# A minibinder against a nucleoside diphosphate kinase regulator

The target, a nucleoside diphosphate kinase regulator from Alphaproteobacteria (possibly one domain of it): MEIKMTQGAGTFKKPVIYVTDTDYEVLSRLSDVGGGASAGARLLADELDRAVKVRVDHADAFVTIGSHVKFRDVSNGQVKDVQLVLPKDADINAGRISVLTPVGASLIGLTTNARVQWSGAGMRKREMEILSIEDPKMVA

The starting minibinder, 79 residues long: SETFEDVAEWLLALASHELEMAAARSPELARLWREFKRELRERAREFHRRGIPLTPETKQFFIRLTVRFREEIRRKAAQ

Structure prediction before any mutation:
Amino acid sequence: MEIKMTQGAGTFKKPVIYVTDTDYEVLSRLSDVGGGASAGARLLADELDRAVKVRVDHADAFVTIGSHVKFRDVSNGQVKDVQLVLPKDADINAGRISVLTPVGASLIGLTTNARVQWSGAGMRKREMEILSIEDPKMVA
Amino acid sequence: SETFEDVAEWLLALASHELEMAAARSPELARLWREFKRELRERAREFHRRGIPLTPETKQFFIRLTVRFREEIRRKAAQ
Repeated sequence: MEIKMTQGAGTFKKPVIYVTDTDYEVLSRLSDVGGGASAGARLLADELDRAVKVRVDHADAFVTIGSHVKFRDVSNGQVKDVQLVLPKDADINAGRISVLTPVGASLIGLTTNARVQWSGAGMRKREMEILSIEDPKMVA
Repeated sequence: SETFEDVAEWLLALASHELEMAAARSPELARLWREFKRELRERAREFHRRGIPLTPETKQFFIRLTVRFREEIRRKAAQ
């Protein structure tokens, strides 16, 4: 059964997230290999449980592995520009963040203008607003 | 506006997966990770108290500490 549609009037409190079948398989394996030792991996697993699977030609842009994402931290106004990557490709200096970090796991599958919360190690929640998404052209 | 505490928490979050994995495998690495988190946060509070301006250069100080710590943990984990 293909799940392609956004939920209707009985929607979740969180924004809907979208993943392709290919990325779902990759992300699910990554969240499992982490073995529950990291908060980001646990969050990613939870998010994948509620994700809507879509085809690569889905009409709305959404954050995928490889996406360049610009977002605003609502609490302090800071705009950040990052690329979501697999753990092996992470580079703090280059703005490439792993999908297994709390931030990366929170961004996966979001569309432009979505708002989500994530927690740093200090338990203070931060709210992000997605400003733009540039998807890898290879998936289109 | 962004603070040094915001910078510290961002960097800790970016490093967290690798370091939490290492901490789960070794009590020594777990202690080093806890100590680093405490020290980075205290330095951020100190910079705030001293009125140090938040600039790319002062952010780089925190980035370098985090990158160096991650490298140290990688070396210890390879032993």

The site combined strands, loops and helical segments of the target, and the binder laid helix 1 across it. At one end, binder Asp6 met the target's Asn76, Arg124 and Arg126. In the middle, binder Trp10, Ala13 and Leu14 covered a largely hydrophobic surface that included target Phe71, Ile92, Ile97 and Trp118. At the other end, binder His17 and Glu20 reached target Ser38.

All the structures and effects described here were computed from predicted interfaces, and none was measured. Each mutant was made from the best design so far, called the parent sequence, and replaced it only when predicted to bind better.

## Helix 1 and the flanking helix 3

The D6L+L14F mutant was assessed first, and its predicted binding was far weaker than that of the parent sequence. Binder Asp6 had formed a hydrogen bond to target Asn76 and salt bridges to Arg124 and Arg126, none of which a leucine side chain can make. Binder Leu14 had rested against target Ile92 and Ile97. The mutant could not be placed reliably on the target, and the effects of the two mutations could not be separated.

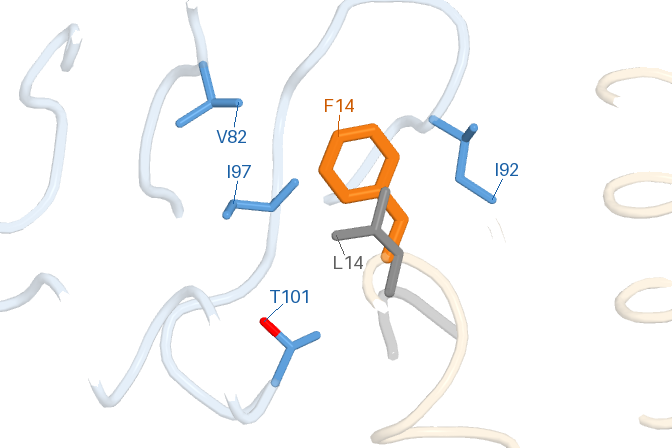
L14F is shown with the old side chain in gray, the new one in orange, and target Val82, Ile92, Ile97 and Thr101 in blue. Here and below, any dashes link polar atoms that lie close in one sampled model; the description keeps to bonds found in a majority of the models.

When E20Q was introduced, what we saw in the prediction was looser binding. Binder Gln20 kept the hydrogen bond that Glu20 had made to the backbone of target Ala39, but lost the packing against Ser38. Since the two side chains are similar in size, the carboxylate probably suited this spot better than a neutral amide.

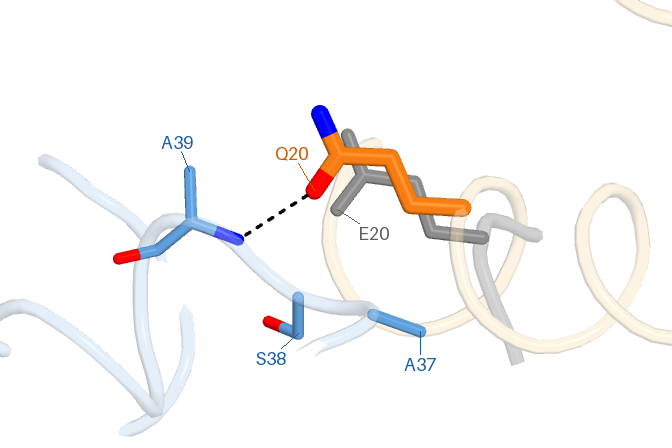
E20Q is shown beside target Ala37, Ser38 and Ala39.

Given I63R, the mutant was expected to roughly equal the parent sequence in binding the target. Ile63, on binder helix 3, had only grazed target Ile92 and Asn93, whereas the longer arginine lay against both. The added contact brought no evident benefit, and isoleucine stayed.

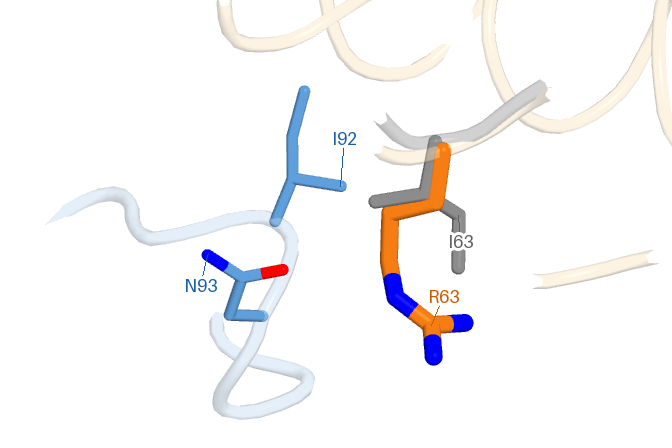
I63R is shown with target Ile92 and Asn93.

Where D6I was made, the binder's modelled affinity fell steeply, and no dependable bound arrangement emerged. This single mutation isolated binder Asp6. A hydrophobic side chain can neither pair with the target's Arg124 and Arg126 nor hydrogen-bond to its Asn76, which may also explain the earlier result with leucine.

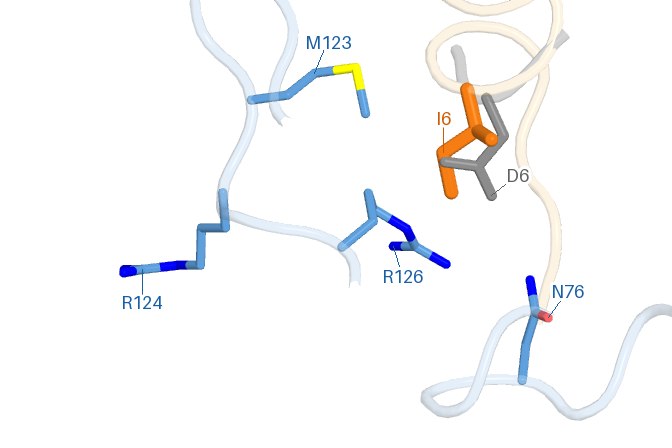
D6I is shown among target Asn76, Met123, Arg124 and Arg126.

L11F+A24E was predicted to be unfavorable for binding. On binder helix 1, Phe11 pressed against target Ile92 and Glu24 against target Ala37, where the old residues had made only glancing contact. Binder Arg70 also settled against target Ile92. These added contacts did not explain the loss.

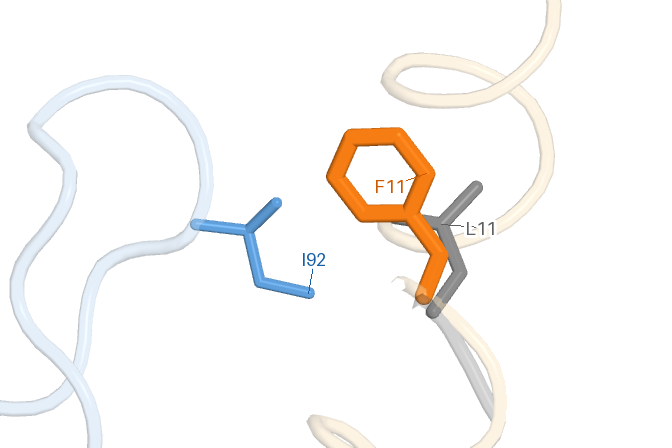
L11F is shown next to target Ile92.

It seemed that V67I left the computed affinity about where it was. At this position on binder helix 3, valine and isoleucine alike only brushed target Asn93, so the extra carbon apparently had little to do. The parent sequence was still the starting design.

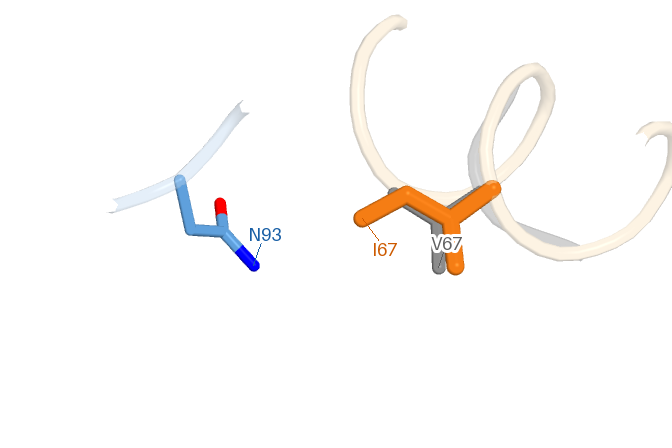
V67I is shown near target Asn93.

## Around the target's Trp118 and Arg126

For the E9D+R68Q mutant, predicted binding was stronger than that of the parent sequence, and both mutations were carried forward. Glu9, on binder helix 1, had hydrogen-bonded to the backbone of target Gly122. The shorter Asp9 instead lay against target Met123 and formed a salt bridge with Arg126, while binder Arg41 gained a hydrogen bond to the backbone of target Ala121. Position 68, on binder helix 3, had no persistent contact before or after. The new charge pair was thus a plausible cause, although neither mutation was tested alone.

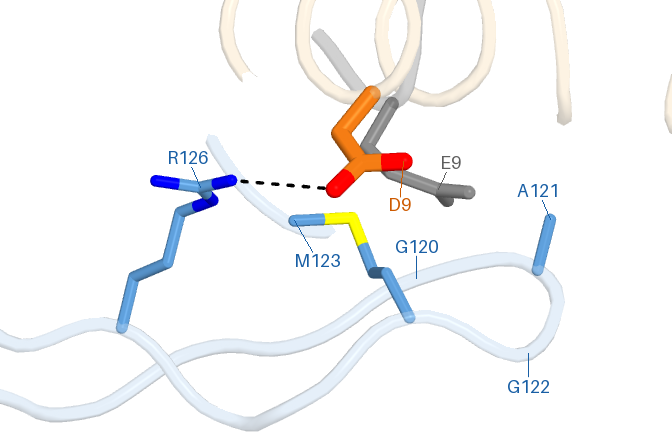
E9D is shown with target Gly120, Ala121, Gly122, Met123 and Arg126.

Introducing E5V+W10F gave looser binding in the model. Binder Trp10 had nestled among target Phe71, Lys80, Val82, Val103 and Trp118, and the smaller Phe10 no longer reached Val82. Binder Val5 skimmed target Arg126, where Glu5 had made no lasting contact. Either the smaller, wholly nonpolar ring or the removal of an acid near the target's arginines could have been responsible.

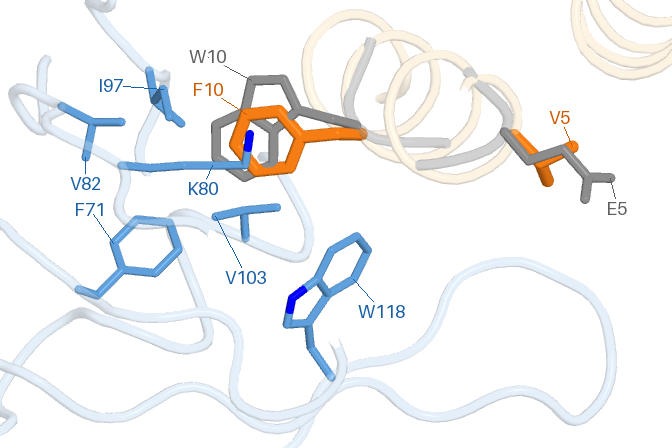
E5V+W10F is shown with target Phe71, Lys80, Val82, Ile97, Val103 and Trp118.

Given W10Y, the mutant was expected to surpass the parent sequence in binding, and it became the new parent. Binder Tyr10 kept the packing against target Lys80, Val103 and Trp118 but gave up Phe71 and Val82. Nearby, binder Asp9 gained a salt bridge to target Arg124. The ring's own contacts did not explain the improvement, but a ring with a polar tip may have suited this partly charged surface and let its neighbor settle better.

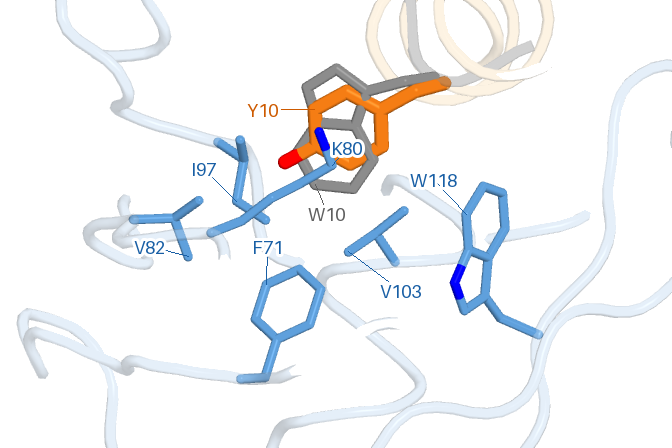
W10Y is shown among target Phe71, Lys80, Val82, Ile97, Val103 and Trp118.

Where E5A+L12F was made, predicted affinity dropped. Binder Leu12 had leaned on target Ala121, and the bulkier Phe12 met Met123 instead. Binder Glu5 by now lightly touched target Arg126, and Ala5 remained marginal, near both Arg124 and Arg126. A poorer fit against the target loop or the lost negative charge might have accounted for the result.

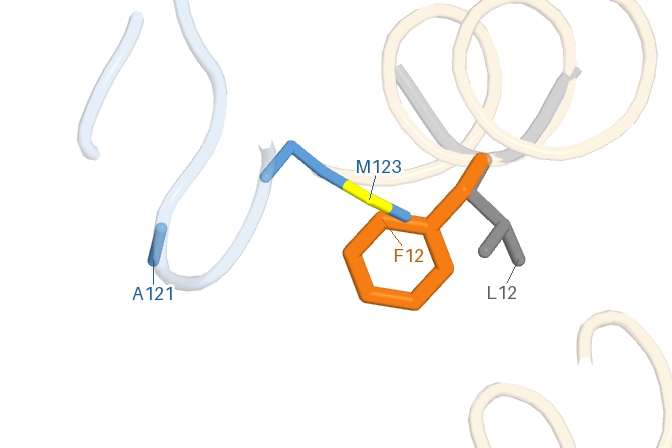
L12F is shown beside target Ala121 and Met123.

## The edges of the interface

K59A was computed to be highly unfavorable for binding, and the mutant had no trustworthy placement on the target. Lys59, on binder helix 3, had only grazed target Gln78, so its contacts did not explain an effect this large.

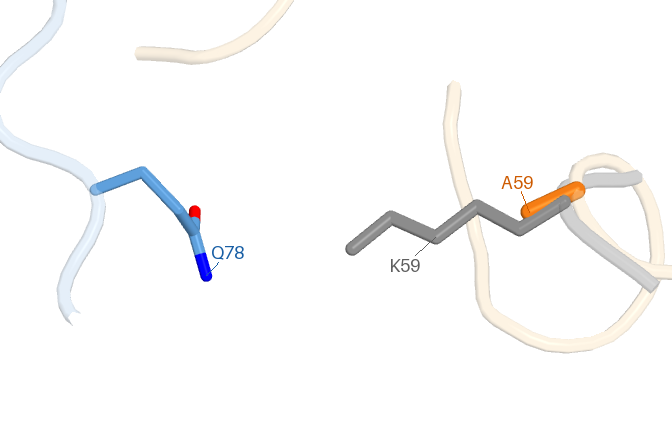
K59A is shown near target Gln78, with the mutant laid onto the earlier design's pose.

It appeared that E20Y+Q60S left the predicted affinity much lower. Binder Tyr20 lay against target Ala37 and Ser38 but lacked the glutamate's hydrogen bond to the Ala39 backbone. On binder helix 3, the short Ser60 lost the hydrogen bond that Gln60 had made to target Asn93. Binder His17 also stopped packing against target Ser38. The aromatic contact apparently could not make up for these losses, whose separate costs remained unknown.

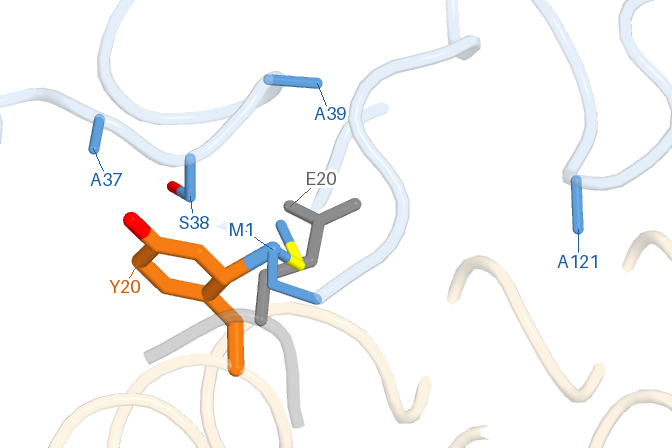
E20Y is shown with target Met1, Ala37, Ser38, Ala39 and Ala121.

When the L12N+I63S mutant was assessed, its modelled binding was far weaker than that of the parent sequence. Binder Asn12 lost the leucine's contact with target Ala121, while binder Ser63 turned a light touch on target Asn93 into a hydrogen bond. Packing also disappeared between binder Asp6, Tyr10 and His17 and target Arg126, Trp118 and Ser38, respectively. Asparagine and serine are both relatively poor helix formers, so either may have disturbed the seating of helix 1.

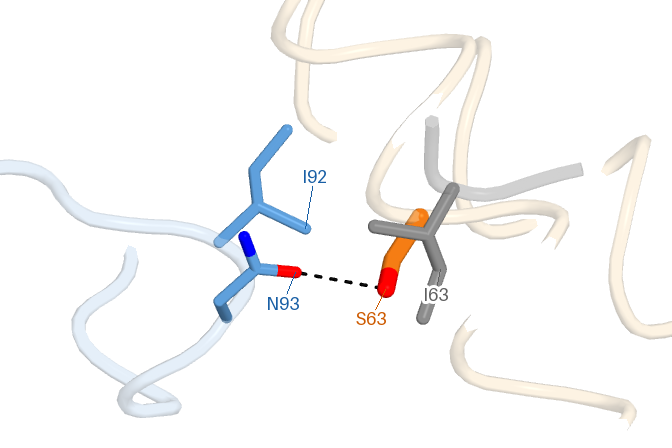
I63S is shown with target Ile92 and Asn93.

When L19A was introduced, we saw tighter predicted binding, and the mutation was kept. Neither leucine nor alanine at this position on binder helix 1 had a lasting contact with the target, and binder Asp9 even lost its salt bridge to target Arg124. The contacts offered no explanation, although alanine's preference for helices may have helped indirectly.

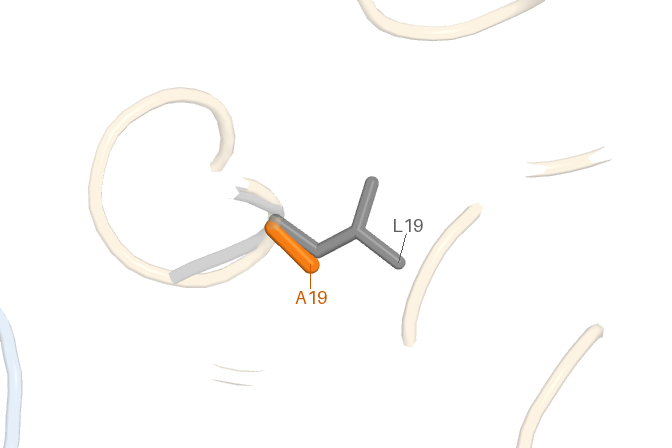
L19A is shown with no target residue close enough to be drawn.

Given K59Q, the mutant was expected to bind about as well as the parent sequence, which stayed in place. Binder Gln59 lost the lysine's faint contact with target Gln78. Binder Tyr10 also lost its packing against target Trp118, and binder Arg41 its hydrogen bond to target Ala121. Read alongside K59A, this suggested that a long side chain mattered more at position 59 than a positive charge.

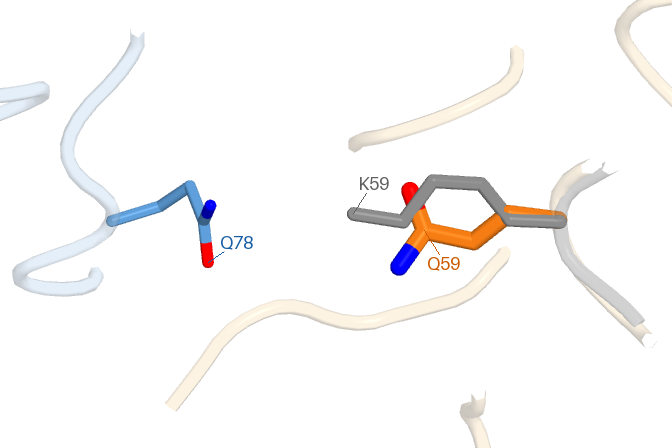
K59Q is shown near target Gln78.

## Around the target's Ile92 and Ser38

Where L14Y+R70L was made, the computed affinity climbed, and both mutations entered the parent sequence. Binder Leu14 had been lying against target Ile92, Ile97 and Val103. Tyr14 covered target Ala90, Asp91, Ile92 and Ile97, and hydrogen-bonded to the backbone of Asp91 and Ile92. On binder helix 3, Leu70 gave up the arginine's light contact with target Ala90 through Ile92.

Elsewhere, binder Tyr10 regained target Phe71 and formed a hydrogen bond to Asp73. Binder Asp9 shifted its packing from target Met123 to Arg126, and binder Arg41 lost its bond to target Ala121. Tyrosine can cover nonpolar surface while bonding to exposed backbone, which offered a likely explanation, but R70L may have contributed too.

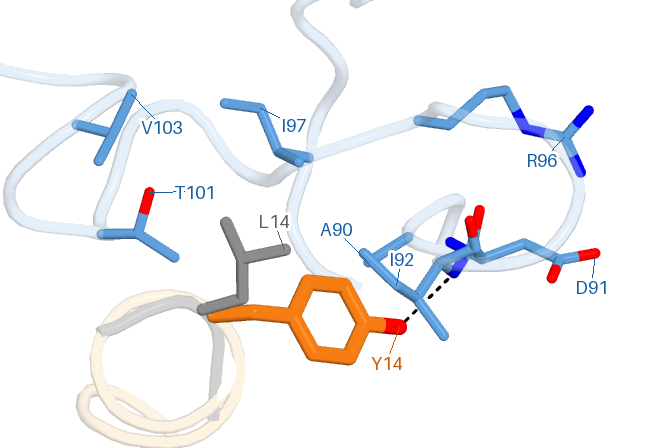
L14Y is shown among target Ala90, Asp91, Ile92, Arg96, Ile97, Thr101 and Val103.

H17R+E20Q was predicted to be strongly unfavorable for binding, and no reliable complex was obtained. Binder His17 had hydrogen-bonded to target Ser38 and fitted against both Ser38 and Leu100, while binder Glu20 had held target Ser38 and Ala39. E20Q alone had cost less in an earlier parent, which hinted that the long, charged arginine was a poor substitute for the compact histidine ring.

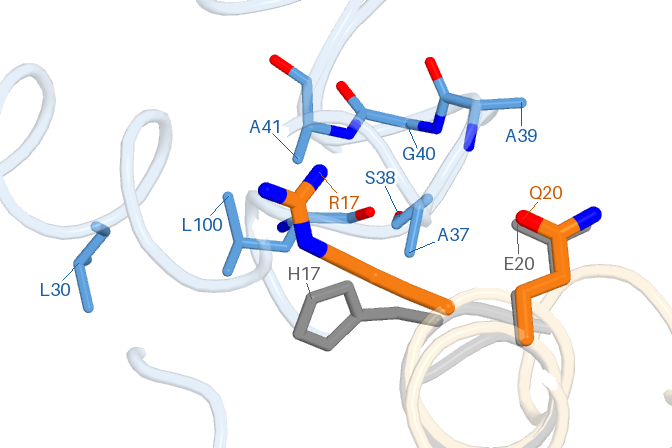
H17R+E20Q is shown laid onto the earlier design's pose, near target residues including Ala37, Ser38, Ala39 and Leu100.

It seemed that Y14H left the modelled affinity far lower, so tyrosine stayed. Binder His14 still rested on target Ile92 but lost Ala90, Asp91, Ile97 and the backbone hydrogen bonds. New packing of binder Ile63 against target Ile92 did not compensate. This mutation isolated position 14 and suggested that histidine lacked the reach of tyrosine's ring and hydroxyl.

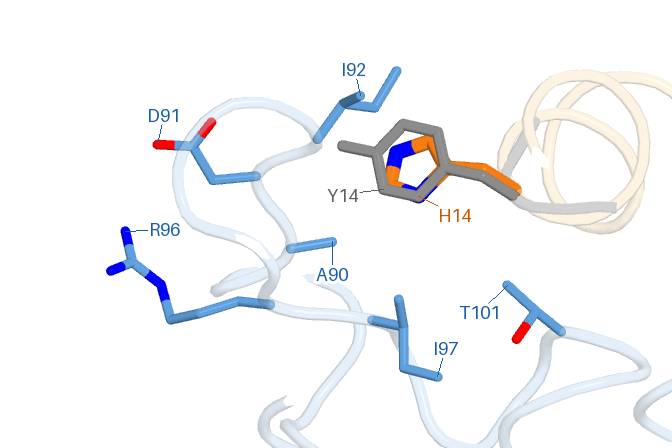
Y14H is shown with target Ala90, Asp91, Ile92, Arg96, Ile97 and Thr101.

## The interface as a whole

The best design carried E9D+W10Y+L14Y+L19A+R68Q+R70L. It was predicted to bind far better than the starting design, and its interface was modelled with confidence.

Its sequence: SETFEDVADYLLAYASHEAEMAAARSPELARLWREFKRELRERAREFHRRGIPLTPETKQFFIRLTVQFLEEIRRKAAQ

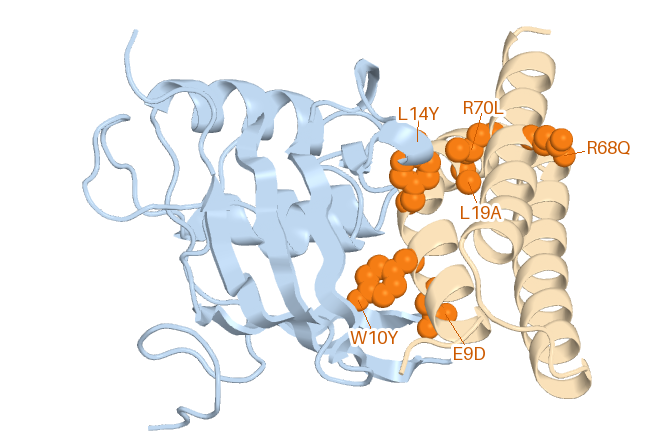
The final complex is shown with the target in pale blue, the binder in pale orange, and the side chains that differ from the start as orange spheres.

The predictions favored a binder whose helix 1 presented acids toward both ends and tyrosines in the middle. Binder Asp6 and Asp9 paired with target Arg126, and in the final model Asp9 also reached target Arg124. Binder Tyr10 combined packing around target Trp118 with a hydrogen bond to Asp73, while binder Tyr14 both covered and bonded to target Asp91 and Ile92. Binder His17 and Glu20 supplied a compact polar ring and a carboxylate for target Ser38 and Ala39. Away from these contacts, the predictions favored alanine over leucine at binder position 19, and lysine or glutamine over alanine at 59.

They argued against a hydrophobic residue at binder position 6, histidine at 14 and glutamine at 20. Less directly, through paired mutations, they discouraged phenylalanine at 10, tyrosine at 20, and replacing binder Glu5, Leu12, His17 or Gln60. Added bulk at binder positions 11, 24, 63 and 67 brought no predicted gain in the mutants tried. In these models, the target preferred side chains that combined packing with a well-placed charge or hydrogen bond.